Student: The target is the ribosomal processing cysteine protease Prp from a Bacillota bacterium.

Target sequence: MTMIRIELYRTLHGEIKGFLVKGHAGMAEKGRDIVCAAVSVLTQTVVLGLTQYLGLQPEVKRKKGYLSCLLTQQEHREEVRAIFETMALGLKDIVGQYPDFVQMEEHRR

Starting binder sequence: MSDEELEKEAEKAAKRLKEAFKEADDNEENQRLRRRTRYELEAFSEIFSRLGGISLAELIRRFAEEL

Predicted structure:
């Protein structure tokens, strides 16, 4: 049984600068499919917001069951914060509801 | 990835989520996740619309409405 793992990257000042999600694809036991799908739609929406809404160029890596997004640009800090923190709140709530399927770690650098 | 490819991936994720909820048991835990996810998508849509991202805001709002 594969666990969904979320890594949230924060600066030393506490600002989110990126994330990594893995294990959210493939065959899953019943109940895990909706969790995988919810995590996927929330994280993909962030990438759209950073690219299409703000016109930024985050470093994005995508493959089956894996998505990472890292933003080094400093533009639009308030909007970036709003997008990332909205995602983080949603993902934390999902982790709290489905701890057997999803885990999150936060890293400061 | 092009903007078109990113939109297609997001739309695929939203469609997959909608179908997953159709197949899932109708219980309070799953309905809570559905409501939470809809709320998050609505919040994203509101953020995008504030600064003129109307097309993206409408796309994300549709994901929420169809959920």
């Amino acid at each position: 049984m594969t666990m969904i793992r979320i890594e949230l990257y924060r600066t030393l000042h506490g600002e989110i600068k990126g994330f990594l999600v893995k294990g959210h694809a493939g065959m899953a036991e019943k109940g895990r499919d909706i969790v995988c799908a919810a995590v996927s739609v929330l994280t993909q929406t962030v990438v759209l917001g950073l690219t299409q809404y703000l016109g930024l160029q985050p470093e994005v890596k995508r493959k089956k069951g894996y998505l990472s997004c890292l933003l080094t640009q400093q533009e639009h800090r308030e909007e970036v914060r709003a997008i990332f923190e909205t995602m983080a709140l949603g993902l934390k709530d999902i982790v709290g509801q489905y701890p057997d399927f999803v885990q999150m770690e936060e890293h400061r650098r | 990835m092009s903007d078109e490819e990113l939109e297609k991936e997001a739309e695929k994720a939203a469609k997959r989520l909608k179908e997953a909820f159709k197949e899932a048991d109708d219980n309070e835990e799953n309905q809570r996740l559905r409501r939470r996810t809809r709320y998050e998508l609505e919040a994203f849509s509101e953020i995008f619309s504030r600064l003129g991202g109307i097309s993206l805001a409408e796309l994300i709002r549709r994901f929420a409405e169809e959920l």

Tutor: All structures here are computed, and each effect on binding is a judgment drawn from a model's assessment of the interface, with nothing measured.

Student: What happens with L41Y and I47V, both in the binder's second helix?

Tutor: The predicted effect is strongly negative. In the starting design, our baseline, Leu41 only grazes the target's Val41, Leu42 and Thr45, while Ile47 rests on target Ala82 and makes a backbone hydrogen bond to Tyr53. The variant cannot be placed reliably, so its contacts are unknown. Tyrosine may be too bulky here, but either substitution could be responsible.

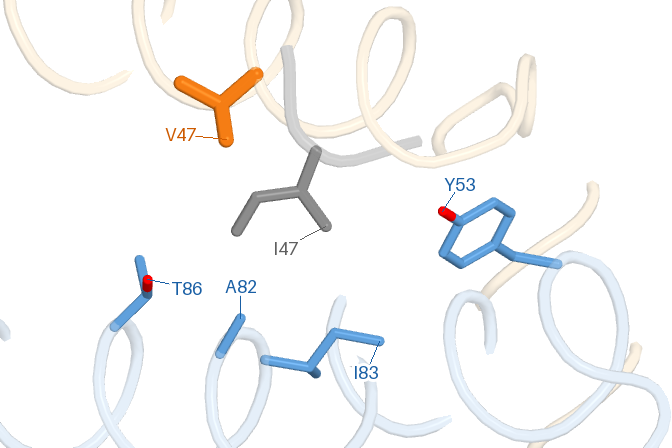
I47V with the variant overlaid on the earlier pose, showing the old side chain in gray, the new in orange, and target Tyr53, Ala82, Ile83 and Thr86 in blue. Only one of the repeated predictions is pictured each time, with dashes for its possible hydrogen bonds; a bond that most other predictions lack is treated as absent in the text.

Student: How about A10V in the first helix, with E29K in the second?

Tutor: Predicted affinity falls. Ala10 sits against target Leu48, and valine reaches Gln44 as well. Lys29 reverses the charge of Glu29 yet still packs and hydrogen-bonds with target Gln97 and Tyr98. Elsewhere, binder Arg36 loses its salt bridge to target Asp93. The branched valine may crowd its site, though this pair cannot establish that.

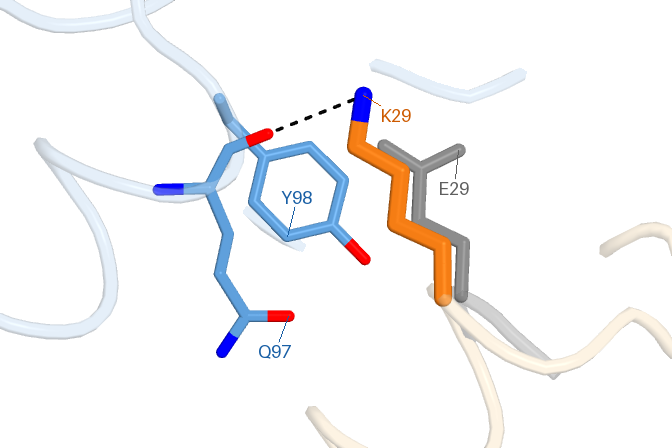
E29K beside target Gln97 and Tyr98.

Student: And A10L by itself?

Tutor: That design is predicted to bind much worse. Leucine keeps alanine's contact with target Leu48 and adds Thr45, but Ile60, in the binder's third helix, loses its hold on that same threonine. I infer that there is little room here, and that a larger side chain disturbs the packing around it.

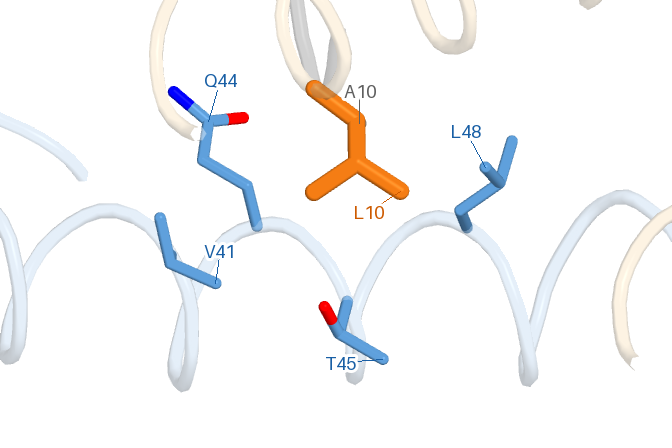
A10L among target Val41, Gln44, Thr45 and Leu48.

Student: What does R36K in the second helix do, together with L59K in the third?

Tutor: The modelled interface deteriorates sharply. Arg36 packs against target Asp93 and forms a salt bridge with it, whereas lysine hardly reaches it. Binder Arg32 loses its own bridge to Asp93 too. Lys59, meanwhile, gives up leucine's faint contact with target Leu48. Arginine's longer reach and broad charged tip may suit the aspartate better, but the two effects cannot be separated.

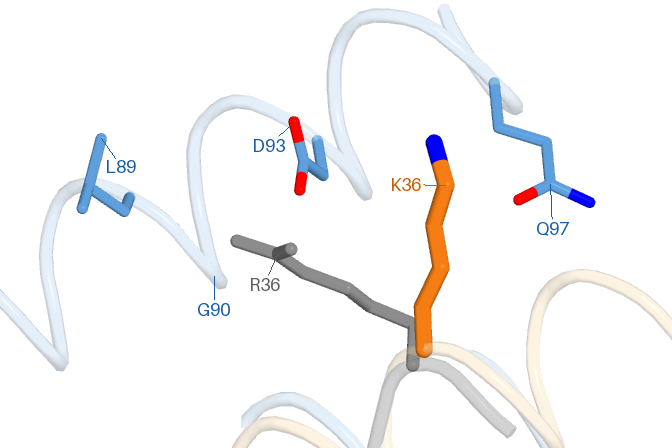
R36K near target Leu89, Gly90, Asp93 and Gln97.

Student: What about L17V, in the first helix?

Tutor: Predicted affinity drops steeply. Leu17 lies across target Ala37 and Ala38, while valine reaches only Ala37. Binder Ala13 also slips off target Ser40, and new contacts from binder Arg16 do not compensate. Those alanines offer a low, nonpolar surface, which probably takes leucine's length to cover.

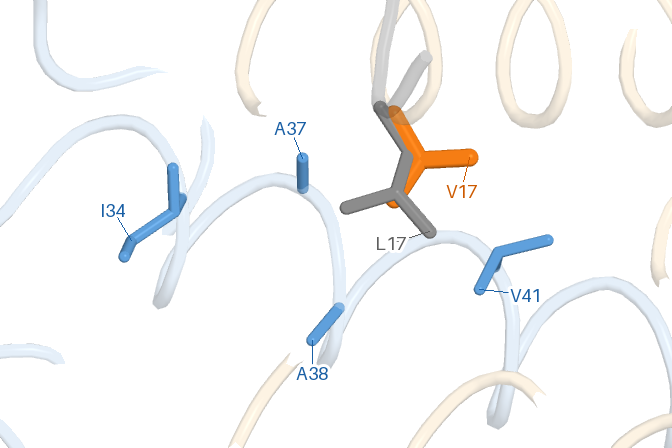
L17V facing target Ile34, Ala37, Ala38 and Val41.

Student: How does E9R in the first helix fare with F44I in the second?

Tutor: The effect is predicted to be very negative. Glu9 lies against target Arg62, so arginine there brings like charges together. Phe44 fills a largely hydrophobic pocket formed by target Thr45, Val46, Ile83, Thr86 and Met87, and isoleucine only skims its edge. Repulsion and an underfilled pocket are both plausible causes.

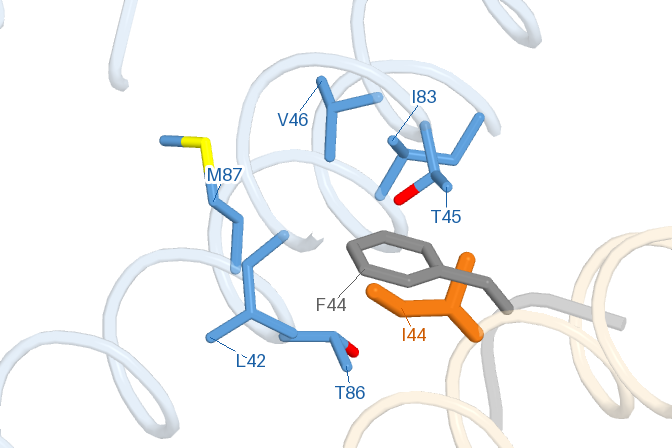
F44I with target Leu42, Thr45, Val46, Ile83, Thr86 and Met87.

Student: Suppose we take R16F in the first helix and D25W in the loop after it?

Tutor: Binding is predicted to be far worse. In the baseline, Arg16 just brushes target Ala37, and Asp25 forms a salt bridge with target Lys30. Both become large aromatics, and tryptophan cannot supply that charge pairing. No dependable pose emerges, so contacts cannot tell us which substitution matters more.

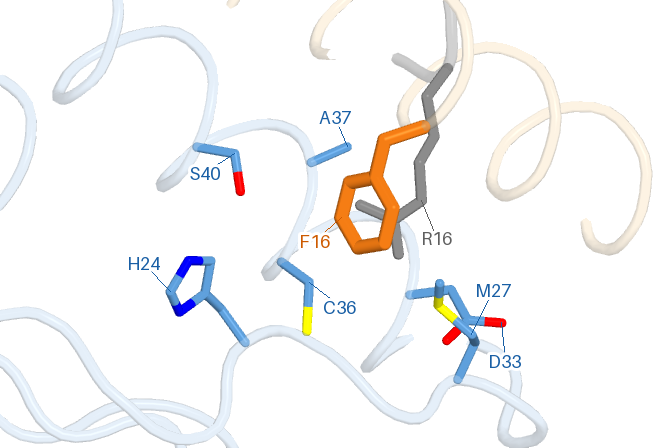
R16F near target His24, Asp33, Ala37 and Ser40.

Student: What comes of L6V in the first helix and A43T in the second?

Tutor: The modelled interface improves, and this design becomes the baseline. Leu6 packs on target Val47 and Thr51, while the shorter valine settles on Val47 and Leu48. Thr43 rests against target Thr86, which alanine scarcely reaches. Binder Arg16 also gains a salt bridge to target Asp33, although Arg32 loses its bridge to Asp93. A closer fit at either position could explain the gain.

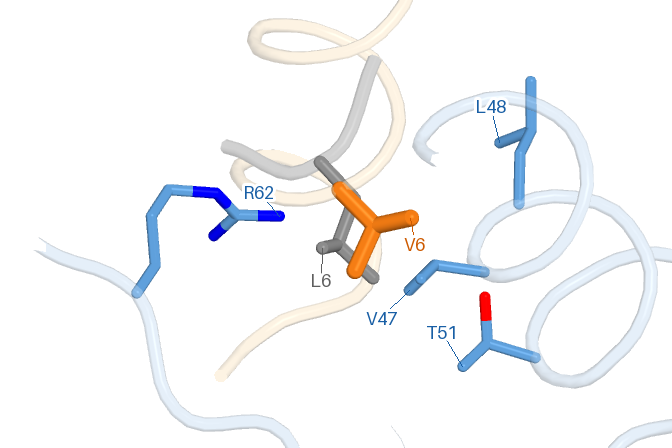
L6V beside target Val47, Leu48, Thr51 and Arg62.

Student: What does A10L do on this new baseline?

Tutor: Predicted affinity again falls a long way. Leucine touches target Gln44, Thr45 and Leu48, where alanine rests only on Leu48. Along the same binder helix, however, Asp3 loses its hydrogen bond to target Gln52, Ala13 leaves Gln44, and Arg16 loses a hydrogen bond to the His24 backbone. Leucine seems to act as a wedge, gaining contacts at its neighbours' expense.

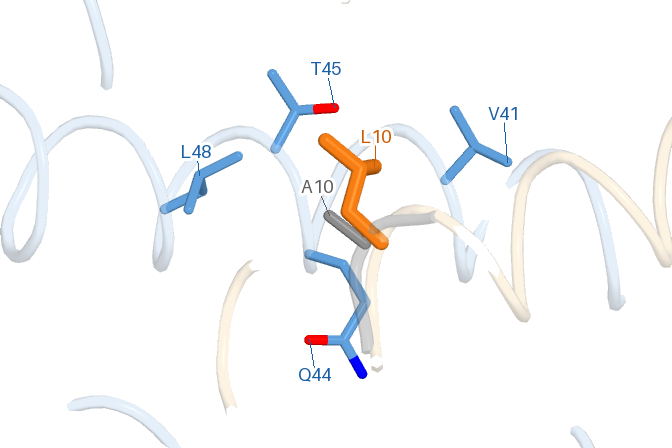
A10L against target Val41, Gln44, Thr45 and Leu48.

Student: And T37V, in the second helix?

Tutor: The predicted effect is positive, so Val37 joins Val6 and Thr43 in the baseline. Thr37 is only loosely in touch with target Ala38 and Val41. Valine packs properly on Ala38, and binder Leu41 now packs on target Val41. The shape is nearly unchanged, with a methyl replacing a hydroxyl, which probably suits this nonpolar patch.

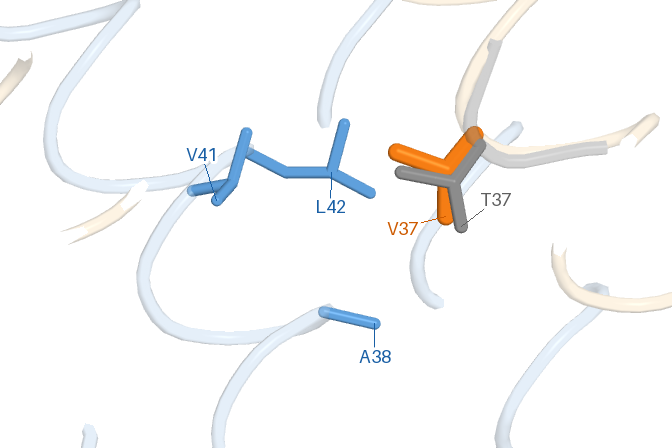
T37V facing target Ala38, Val41 and Leu42.

Student: How do E7D and E9V work out together in the first helix?

Tutor: The modelled interface deteriorates badly. Glu7 has only marginal contact with target Leu48 and Gln52, and aspartate keeps just the former. Val9 touches target Gln44 and Arg62, but removes the negative charge beside that arginine. Farther off, binder Phe48 comes away from target Tyr53. Lost charge complementarity may contribute, as may the weaker tendency of both new residues to form helices.

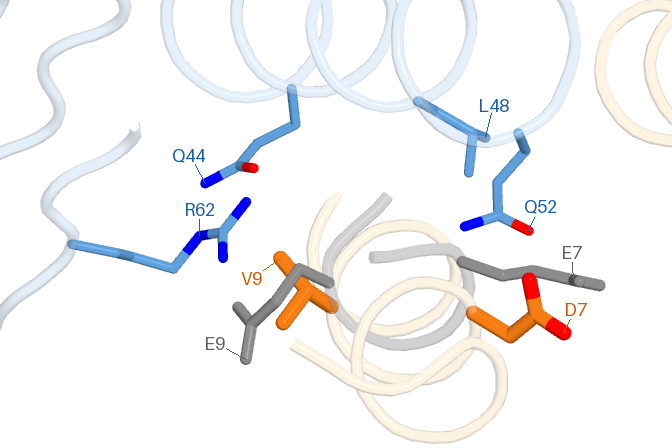
E9V and E7D with target Gln44, Leu48, Gln52 and Arg62.

Student: What about L17M paired with F44S?

Tutor: This pair is predicted to bind much more weakly. Leu17 now covers target Ala37, Ala38 and Val41, and methionine retains only Val41. Small, polar serine leaves the Phe44 pocket nearly empty, with just a trace of contact at target Thr45 and Thr86. Both substitutions give up hydrophobic packing, so both may contribute.

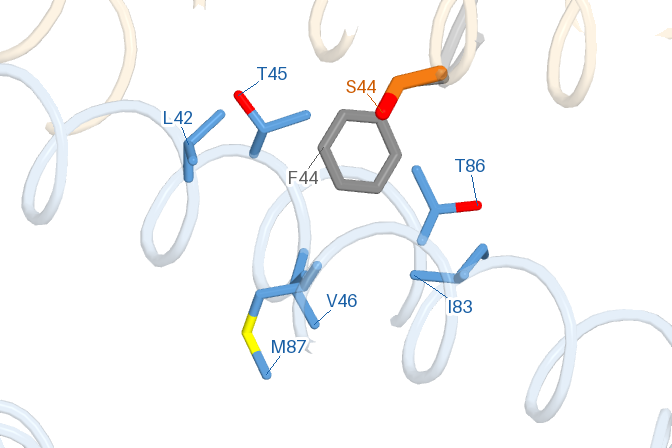
F44S with target Leu42, Thr45, Val46, Ile83, Thr86 and Met87.

Student: What is the effect of E29R alone?

Tutor: Predicted affinity is essentially unchanged, and the baseline keeps Glu29. Arginine preserves the packing on target Gln97 and Tyr98 and adds a salt bridge to Asp100, without evident benefit. An exposed bridge may gain little over contact with water. Since a positive charge is tolerated here, A10V looks the likelier cause of the earlier decline alongside E29K.

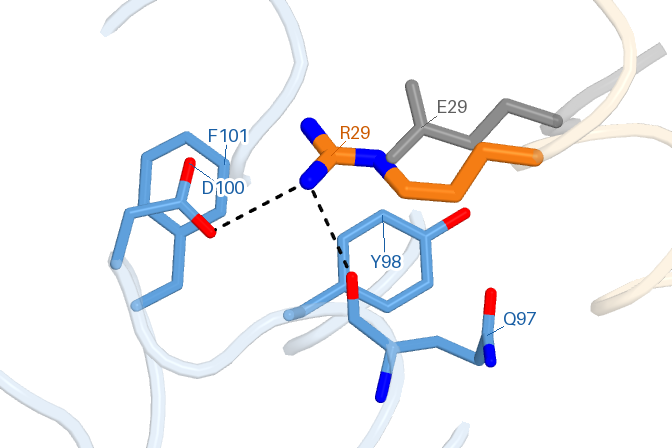
E29R near target Gln97, Tyr98, Asp100 and Phe101.

Student: And L56M, in the third helix?

Tutor: The design is predicted to bind worse. Methionine touches the same target residues as leucine: Leu48, Gln52 and Tyr53. Nearby, the backbone hydrogen bond to Tyr53 passes from binder Ile47 to Leu51. These contacts do not really explain the decline, though methionine's greater flexibility might be a cost.

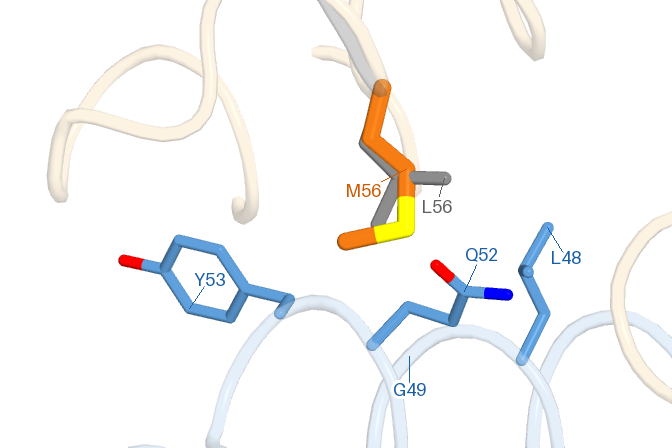
L56M against target Leu48, Gly49, Gln52 and Tyr53.

Student: What happens with L33Y and F44H, both in the second helix?

Tutor: The predicted effect is heavily negative. In the baseline, Leu33 nestles among target Ile34, Ala38, Ile94 and Tyr98, and Phe44 fills its pocket. The variant has no trustworthy pose. Tyrosine could overfill the first site and histidine could be too polar for the second, but neither is tested alone.

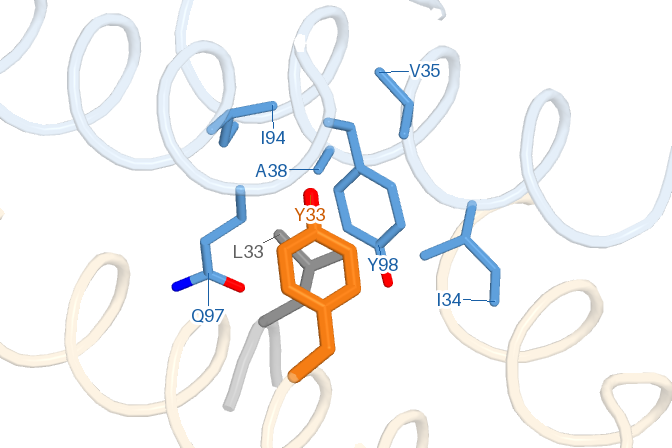
L33Y among target Ile34, Val35, Ala38, Ile94, Gln97 and Tyr98.

Student: What about L51G, at the end of the second helix?

Tutor: Predicted affinity rises, and Gly51 is kept. Leu51 packs against target Tyr53 and Glu79, while glycine hardly meets Tyr53. Elsewhere, binder Leu17 gains target Ile34, and Glu40 loses a hydrogen bond to the backbone of target Gly90. The contacts offer no clear explanation. Glycine may ease the turn out of the helix, letting the binder settle better.

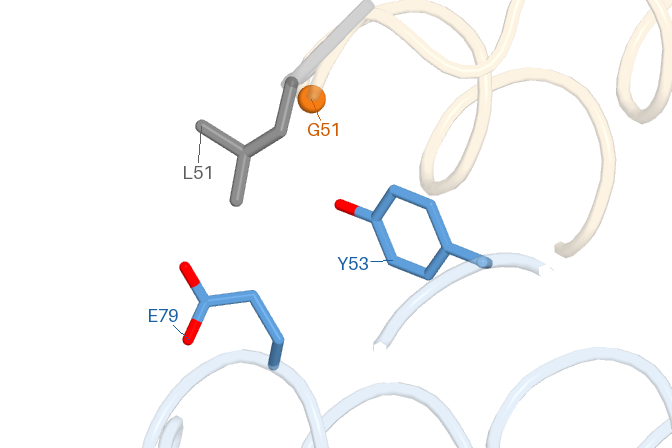
L51G beside target Tyr53 and Glu79.

Student: Which design comes out best overall?

Tutor: The one carrying L6V, T37V, A43T and L51G. It is predicted to bind far better than the start, with a confidently modelled interface.

Its sequence is: MSDEEVEKEAEKAAKRLKEAFKEADDNEENQRLRRRVRYELETFSEIFSRGGGISLAELIRRFAEEL

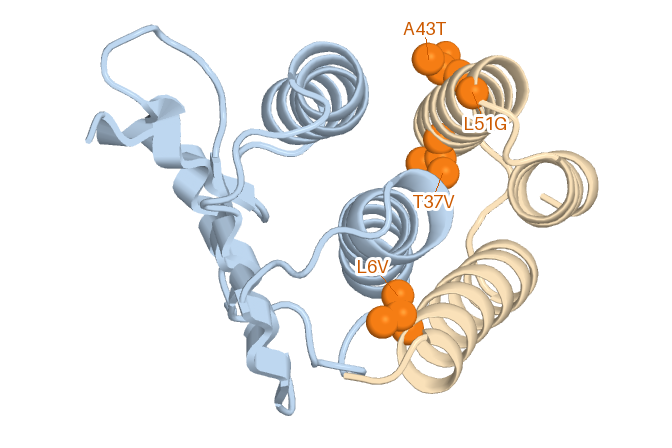
The final complex, with the target pale blue, the binder pale orange, and side chains that differ from the start as orange spheres.

Student: So what does this target want from a binder?

Tutor: The predictions favor closely fitted hydrophobic side chains against its helices. On the binder, that means Phe44 in the pocket by target Val46, Ile83 and Met87, Leu33 by Ile34 and Ile94, and Leu17 and Val37 over Ala38. Ile47, Phe48 and Leu56 surround target Tyr53. The support for Phe44 and Leu33 comes from their contacts and from paired substitutions only.

Around that core, the predictions favor binder Arg32 and Arg36 at target Asp93, and tentatively Glu9 beside target Arg62, while position 29 accepts either charge. They also favor small residues at binder positions 10 and 51, and Val6 together with Thr43. They argue against enlarging Ala10, shortening Leu17, replacing Leu56 with methionine, and probably against smaller or polar residues in the Phe44 pocket.